# A minibinder against anaerobic ribonucleoside triphosphate reductase

The surface covered by this 67-residue minibinder was a mostly helical patch of a bacterial anaerobic ribonucleoside triphosphate reductase, where acidic and basic side chains lay among a few hydrophobic ones.

Target sequence: MTPHVMKRDGCKVPFKSERINEAILRAAKAAGVDDADYCATVAEVVSQQMQGRAQVDISEIQTAVENQLMSGPYKQLARAYIEYRHDRDSQREKRGRLNQEISRPG

Starting binder sequence: SKNLSAEERKDLKAAIAVAKDFLKIAKKAGSFSKMSKSSRAGFIYILNKIERYGGKDEAIKILLALQ

All structures and outcomes here were computed, and no affinity was measured.

The binder's first helix faced Met70, Lys75, Arg79, Ile82 and Glu83 of the target. Its second helix met Glu66, Arg85, His86 and Asp87, as well as Met70 and Glu83. Every substitution was made in the binder, and each mutant was compared with the template, meaning the best design up to that point. The starting binder was the first template.

## 1. Lys10Ile/Asp11Glu/Ala17Leu/Tyr45His

The predicted effect of Lys10Ile/Asp11Glu/Ala17Leu/Tyr45His was much weaker binding, and the mutant could not be placed reliably on the target. In the template, Lys10 and Asp11 only grazed the target's Ser71 and Met70, while Ala17 rested against its Lys75. Tyr45 did more, hydrogen-bonding to the target's Glu66 and Arg85 and lying against His86. The shorter histidine may have fallen short of those partners, although any of the four substitutions could have contributed.

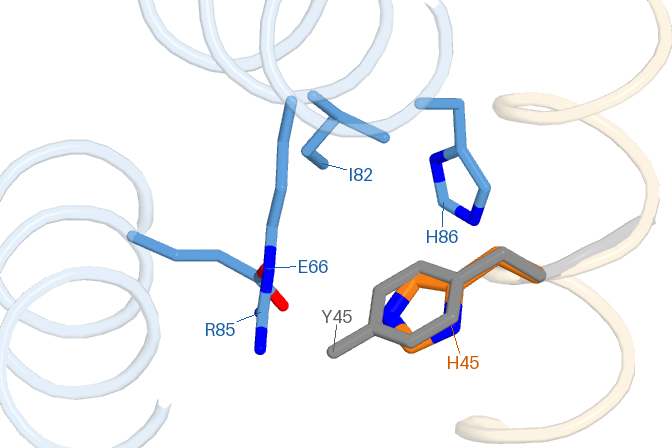
Tyr45His laid onto the template's pose near Glu66, Arg85 and His86, with the old side chain in gray, the new in orange and target residues in blue. Each close-up shows one of several predicted models, with close polar atoms joined by dashes; the discussion ignores those that don't recur across predictions.

## 2. Ile25Lys

Taken on its own, Ile25Lys appeared to disfavor predicted binding strongly, leaving no trustworthy model of the complex. Ile25, in the first helix, had leaned on the target's Arg79. Lysine brought a positive charge toward that arginine, a plausible cost in this template.

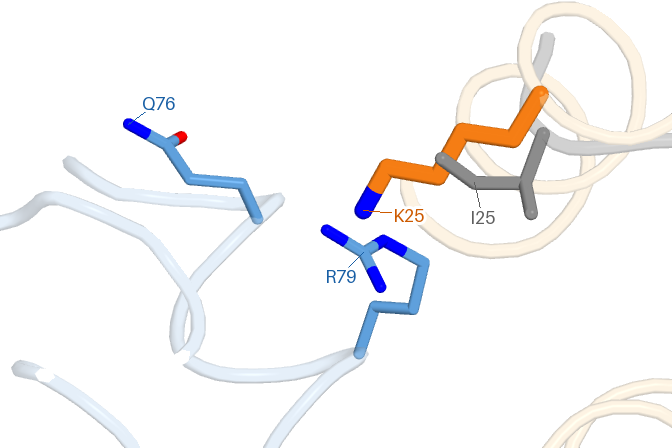
Ile25Lys laid onto the template's pose beside the target's Gln76 and Arg79.

## 3. Ala17Glu

Following Ala17Glu, the modelled complex was less stable. Glutamate might seem a natural partner for the target's Lys75, yet it only brushed the residue against which alanine had sat. The binder also shifted, separating its Val18 from the target's Arg79 and its Ala41 from His86. Opposite charges nearby did not guarantee a salt bridge.

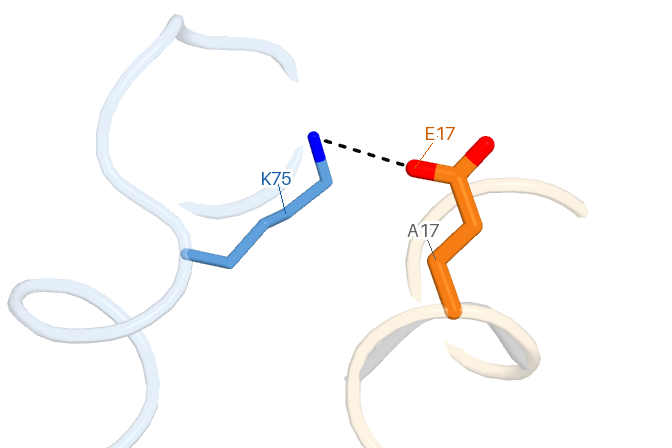
Ala17Glu beside the target's Lys75, with the old binder laid onto the new pose.

## 4. Ser1Gln/Glu7Lys/Ser39Thr/Ala59Val

It seemed that Ser1Gln/Glu7Lys/Ser39Thr/Ala59Val, when placed in the template, was highly unfavorable to predicted binding, and the binder's position became uncertain. Of the replaced residues, only Ser39 in the second helix had a steady partner, hydrogen-bonding to the target's Glu83. Threonine kept a hydroxyl but added a methyl branch that may have fitted poorly. Indirect effects from the other three substitutions remained possible.

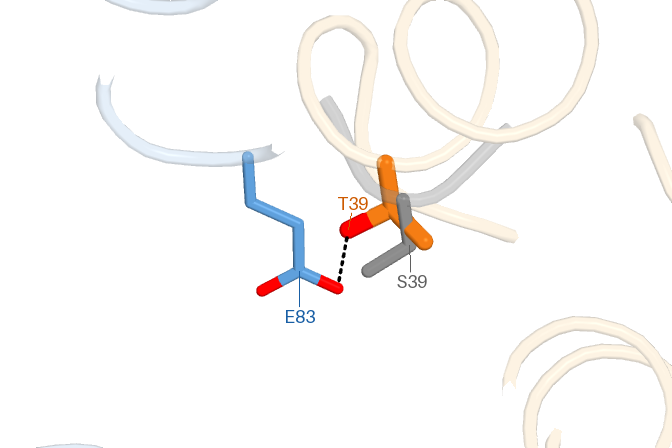
Ser39Thr beside the target's Glu83.

## 5. Ser38Asp

The Ser38Asp mutant was predicted to bind far more loosely than the template, with no dependable placement. Ser38, early in the second helix, had touched the target's Asp87, and Glu83 was also close. Adding a carboxylate beside these acids probably caused repulsion.

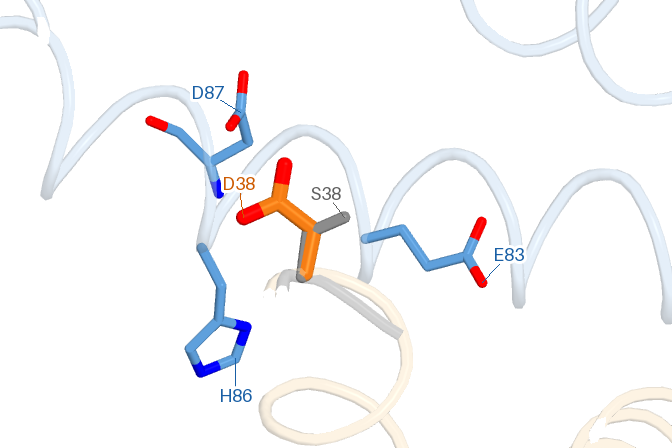
Ser38Asp laid onto the template's pose near the target's Glu83, His86 and Asp87.

## 6. Glu7Ala/Ala17Glu/Lys28Arg/Ala41Lys

With Glu7Ala/Ala17Glu/Lys28Arg/Ala41Lys, binding was expected to decrease relative to the template. Binder positions 7 and 28 had no lasting target contact before or after, and Glu17 lay against the target's Lys75 as alanine had. Lys41 kept the contact with His86 and reached the target's Glu93 to form a salt bridge. However, the binder's Tyr45 lost its hydrogen bond to Arg85, which may have outweighed that gain.

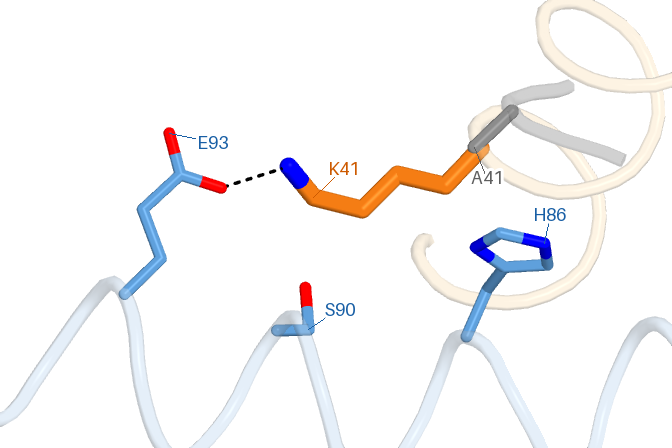
Ala41Lys among the target's His86, Ser90 and Glu93.

## 7. Asp11Leu

The predicted effect of Asp11Leu was stronger binding. Where aspartate in the first helix had hardly reached the target's Met70, leucine settled against its Asn67. Farther along the interface, the binder's Ser38 gained contact with Glu83. Leucine is cheaper to remove from water than aspartate and favors a helix more, and either property may have helped. This mutant became the template.

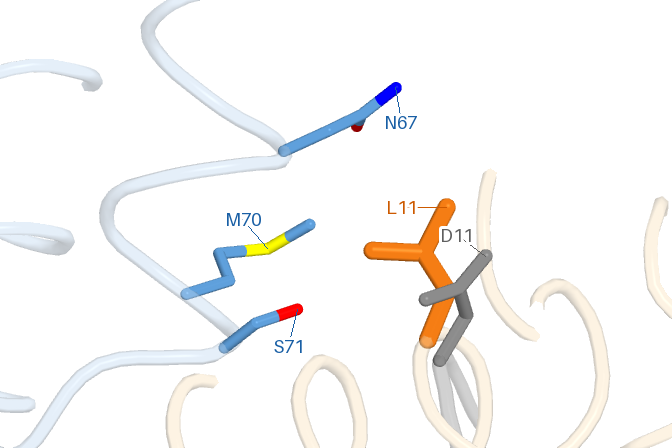
Asp11Leu near the target's Asn67, Met70 and Ser71.

## 8. Phe22Asp

Taken on its own, Phe22Asp appeared to disfavor computed binding severely, and no credible arrangement of the complex emerged. The ring of Phe22 had extended from the first helix to the target's Arg79, Ile82 and Glu83. Aspartate removed that broad nonpolar surface and introduced a negative charge near Glu83. Any attraction to Arg79 was apparently poor compensation.

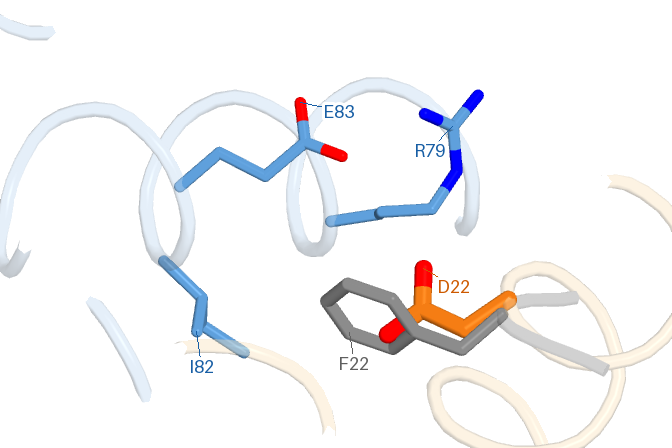
Phe22Asp laid onto the template's pose near the target's Arg79, Ile82 and Glu83.

## 9. Ser38Asp

Following Ser38Asp, now in the template carrying Leu11, the predicted complex was less stable. Serine had touched both Glu83 and Asp87 of the target. Aspartate kept only the Asp87 contact, bringing two negative charges close together. This supported the repulsion inferred for mutant 5.

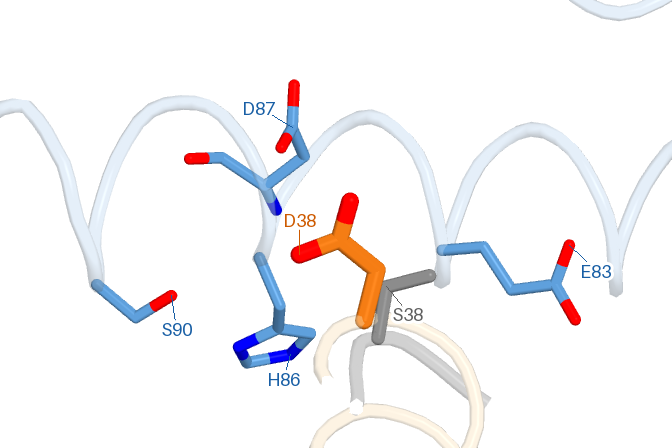
Ser38Asp among the target's Glu83, His86, Asp87 and Ser90.

## 10. Leu11Lys/Ala15Phe/Phe22Tyr/Tyr45Phe

In the models, Leu11Lys/Ala15Phe/Phe22Tyr/Tyr45Phe seemed very unfavorable to binding. Lys11 retained little of leucine's contact with the target's Asn67, although Phe15 covered Asn67 and Met70, where alanine had only skimmed Met70. Tyr22 gained a hydrogen bond to the target's Glu83 but left Ile82. Phe45 lay against Glu66, Ile82 and His86, but without a hydroxyl it lost the hydrogen bonds to Glu66 and Arg85.

The binder shifted as well. Its Ile46 gained contact with Met70, while its Val18 and Asp21 no longer rested on Arg79, and its Ser38 left Asp87. The new contacts apparently did not repay these losses, though no single substitution could be blamed.

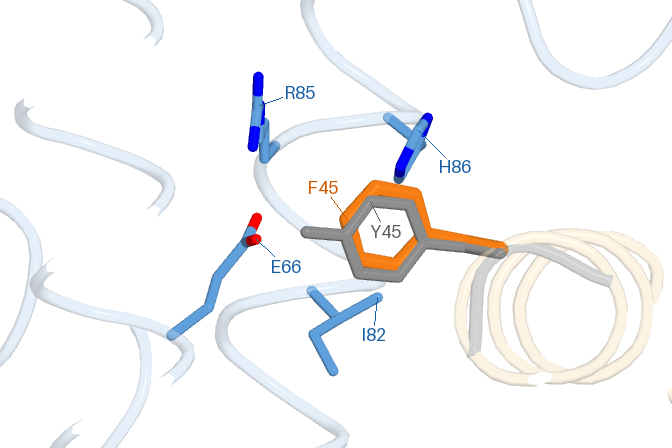
Tyr45Phe near the target's Glu66, Ile82, Arg85 and His86, with the old binder laid onto the new pose.

## 11. Lys37Glu

The Lys37Glu mutant was predicted to be on par with the template as a binder. Neither side chain, near the start of the second helix, engaged the target consistently, which probably explained why reversing the charge mattered so little. The substitution was not kept.

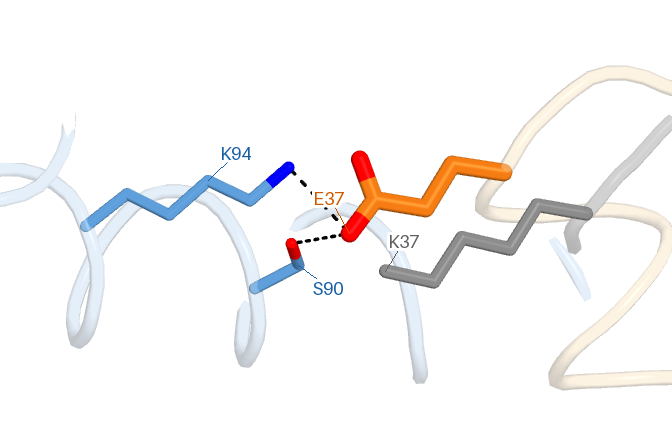
Lys37Glu with the target's Ser90 and Lys94.

## 12. Ala17Glu/Ile25Lys/Lys34Ala/Ser38Lys

With Ala17Glu/Ile25Lys/Lys34Ala/Ser38Lys, binding was expected to increase relative to the template. Glu17 maintained the contact with the target's Lys75, and binder position 34, in a loop, stayed clear of the target. Lys25 lay along Arg79 as isoleucine had, now with like charges close, but also formed a salt bridge to the target's Glu83. Lys38 took over serine's contacts with Glu83 and Asp87, putting a positive charge beside both acids.

Ala17Glu and Ile25Lys had each lowered predicted binding when tried alone in the starting binder, so their effects seemed to depend on context. Better charge matching around Glu83 and Asp87 was a reasonable explanation, but no substitution was isolated. All four were carried into the new template.

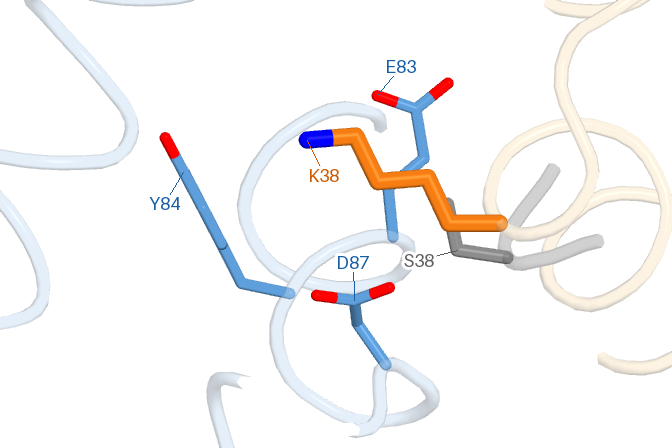
Ser38Lys beside the target's Glu83, Tyr84 and Asp87.

## 13. Leu11Ser/Phe22Trp/Lys38Asn/Tyr45Arg

The computed effect of Leu11Ser/Phe22Trp/Lys38Asn/Tyr45Arg was far weaker binding, with the binder's placement unresolved. Serine shortened the side chain that had met the target's Asn67, tryptophan enlarged the ring beside Ile82, and asparagine removed the positive charge near Asp87. Arginine replaced the ring of Tyr45 with a flexible cation near the target's Arg85. Any of these could have been costly.

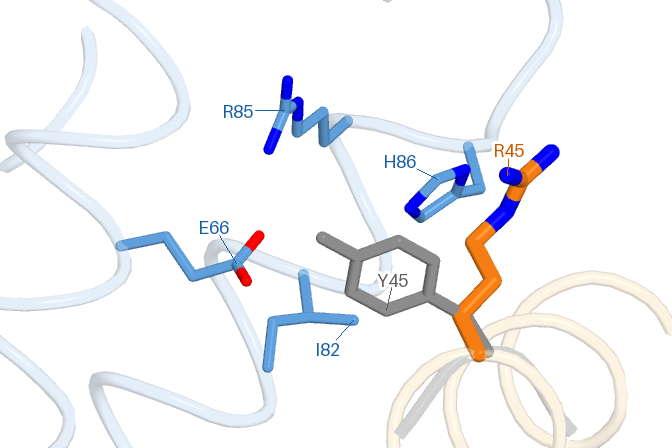
Tyr45Arg laid onto the template's pose near the target's Glu66, Ile82, Arg85 and His86.

## 14. Lys25His/Lys38Trp/Ser39Asn/Tyr45Ile

Taken together, Lys25His/Lys38Trp/Ser39Asn/Tyr45Ile appeared to disfavor predicted binding heavily, and the modelled complex was unreliable. The binder's Lys25, Lys38 and Ser39 had all met the target's Glu83, so the mutant altered that whole cluster and removed its lysine charges. Isoleucine at binder position 45 also lacked a group able to hydrogen-bond to Glu66 or Arg85. The separate costs could not be distinguished.

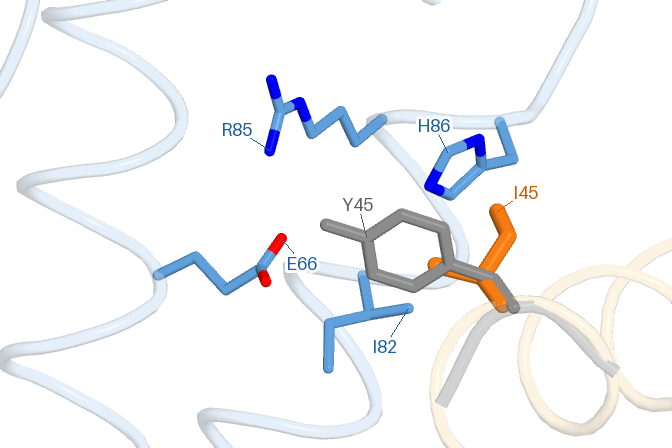
Tyr45Ile laid onto the template's pose near the target's Glu66, Ile82, Arg85 and His86.

## 15. Phe22Tyr/Lys37Arg/Ala41Glu/Tyr45Lys

Following Phe22Tyr/Lys37Arg/Ala41Glu/Tyr45Lys, the computed complex was much less stable and its geometry doubtful. Arginine preserved the charge of Lys37, which in this template lay near the target's Arg88. Glutamate replaced an alanine that scarcely met the target's His86. The more likely liabilities were a hydroxyl added to the ring beside Ile82 and the loss of Tyr45, though neither was tested separately here.

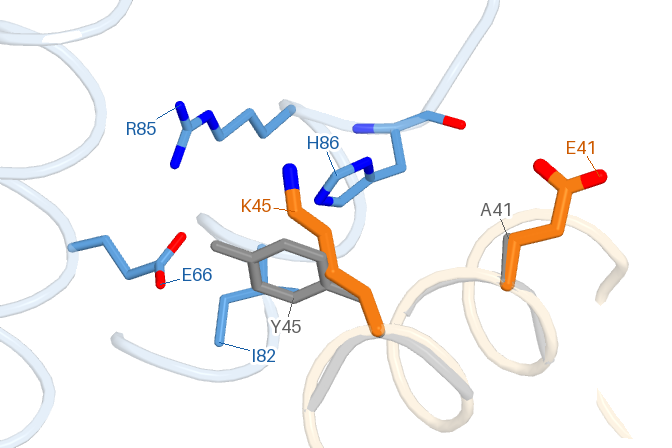
Tyr45Lys and Ala41Glu laid onto the template's pose near the target's Glu66, Ile82, Arg85 and His86.

## 16. Tyr45Asn

It seemed that Tyr45Asn, when placed in the template, was deeply unfavorable to predicted binding, and no convincing docked structure resulted. This mutant isolated position 45. Tyrosine had lain against the target's Glu66, Ile82 and His86 while hydrogen-bonding to Glu66 and Arg85. Asparagine was polar too, but probably lacked both the reach and the surface to do the same.

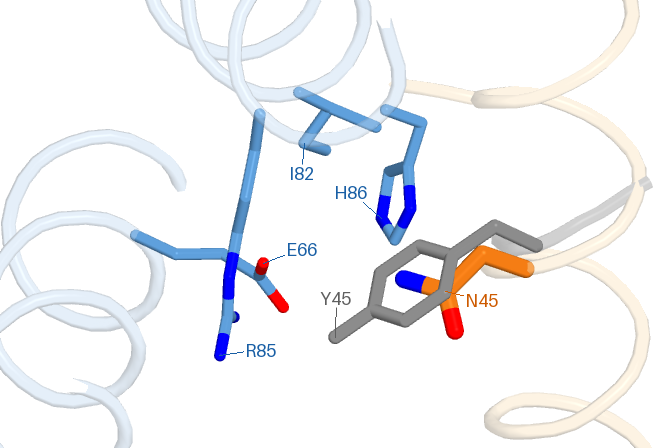
Tyr45Asn laid onto the template's pose near the target's Glu66, Ile82, Arg85 and His86.

## 17. Ala41Lys

The Ala41Lys mutant was predicted to bind about as tightly as the template. Lysine made fuller contact with the target's His86 than alanine had, but the salt bridge to Glu93 seen in mutant 6 did not appear. The added contact brought no clear benefit, and Ala41 was retained.

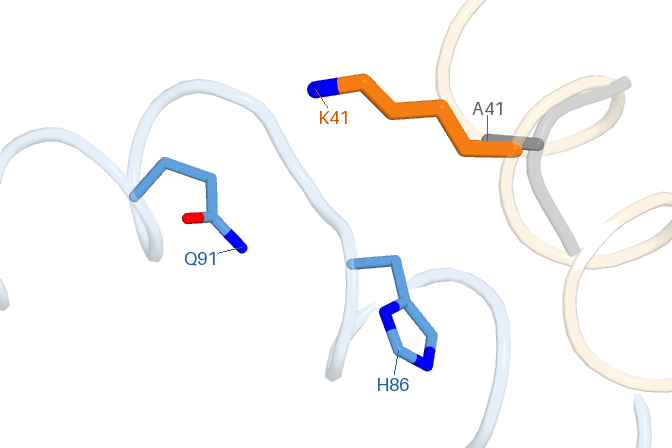
Ala41Lys near the target's His86 and Gln91.

## 18. Ala14Val/Phe22Leu/Lys37Leu/Lys49Val

With Ala14Val/Phe22Leu/Lys37Leu/Lys49Val, binding was expected to fall far below that of the template, and the binder could not be positioned with assurance. Lys49 had formed a salt bridge to the target's Glu66, hydrogen-bonded to Asn67 and rested on Met70. Valine could supply neither polar interaction. Val14 also added bulk beside Met70, and Leu22 gave up the aromatic ring. Removing the charge of Lys37 near the target's Arg88 apparently did not offset the rest.

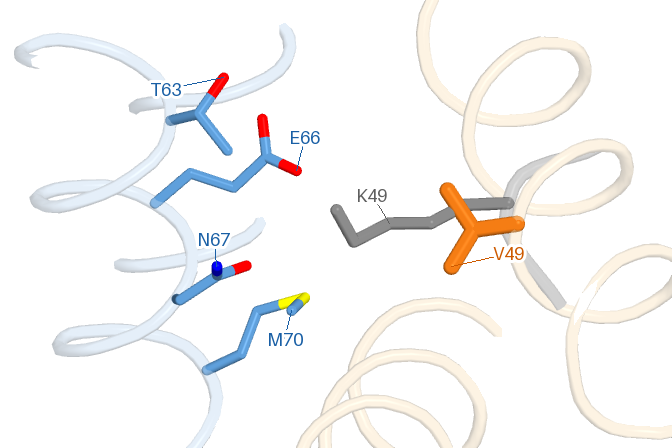
Lys49Val laid onto the template's pose near the target's Thr63, Glu66, Asn67 and Met70.

## 19. Ser39Asn

The predicted effect of Ser39Asn was much weaker binding. Asparagine still hydrogen-bonded to the target's Glu83, as serine had, so the contacts did not explain the drop. Together with mutant 4, the result hinted that this position suited only a very small side chain.

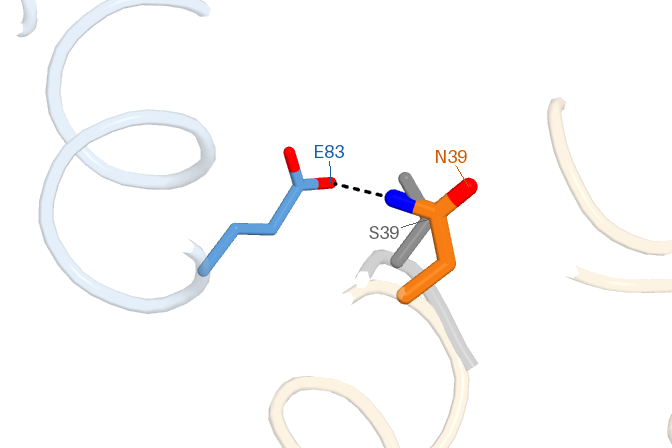
Ser39Asn beside the target's Glu83.

## The final design and what the target wanted

The best design was mutant 12, carrying Asp11Leu/Ala17Glu/Ile25Lys/Lys34Ala/Ser38Lys relative to the start. It was predicted to bind far better than the starting binder, and its interface was modelled with confidence.

Final binder sequence: SKNLSAEERKLLKAAIEVAKDFLKKAKKAGSFSAMSKKSRAGFIYILNKIERYGGKDEAIKILLALQ

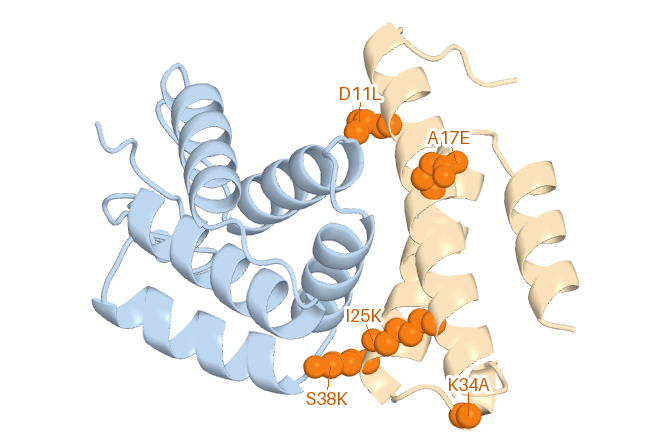
The whole final complex, with the target in pale blue, the binder in pale orange and the side chains that differ from the start as orange spheres.

The predictions favored keeping three binder residues: Phe22 as a nonpolar ring against the target's Arg79, Ile82 and Glu83, Tyr45 as a ring with a hydroxyl reaching Glu66 and Arg85, and Ser39 as a small hydrogen-bond donor to Glu83. Every mutant altering one of them fared far worse, including a single substitution at each.

Around these, the models favored leucine over aspartate at binder position 11, against the target's Asn67. The binder's Ala14, Ala15 and Val18 covered Met70, while its Asp21 and Lys49 formed salt bridges to Arg79 and Glu66, although none of these was tested alone. Lysines at binder positions 25 and 38, facing the acidic Glu83 and Asp87 patch, were favored only as part of a combination that included Glu17 and Ala34. Positions 37 and 41 each tolerated a change of charge without gain.

The predictions argued against aspartate at binder positions 22 or 38, a larger side chain at 39, any tested replacement for Tyr45, and Glu17 or Lys25 introduced alone into the starting binder.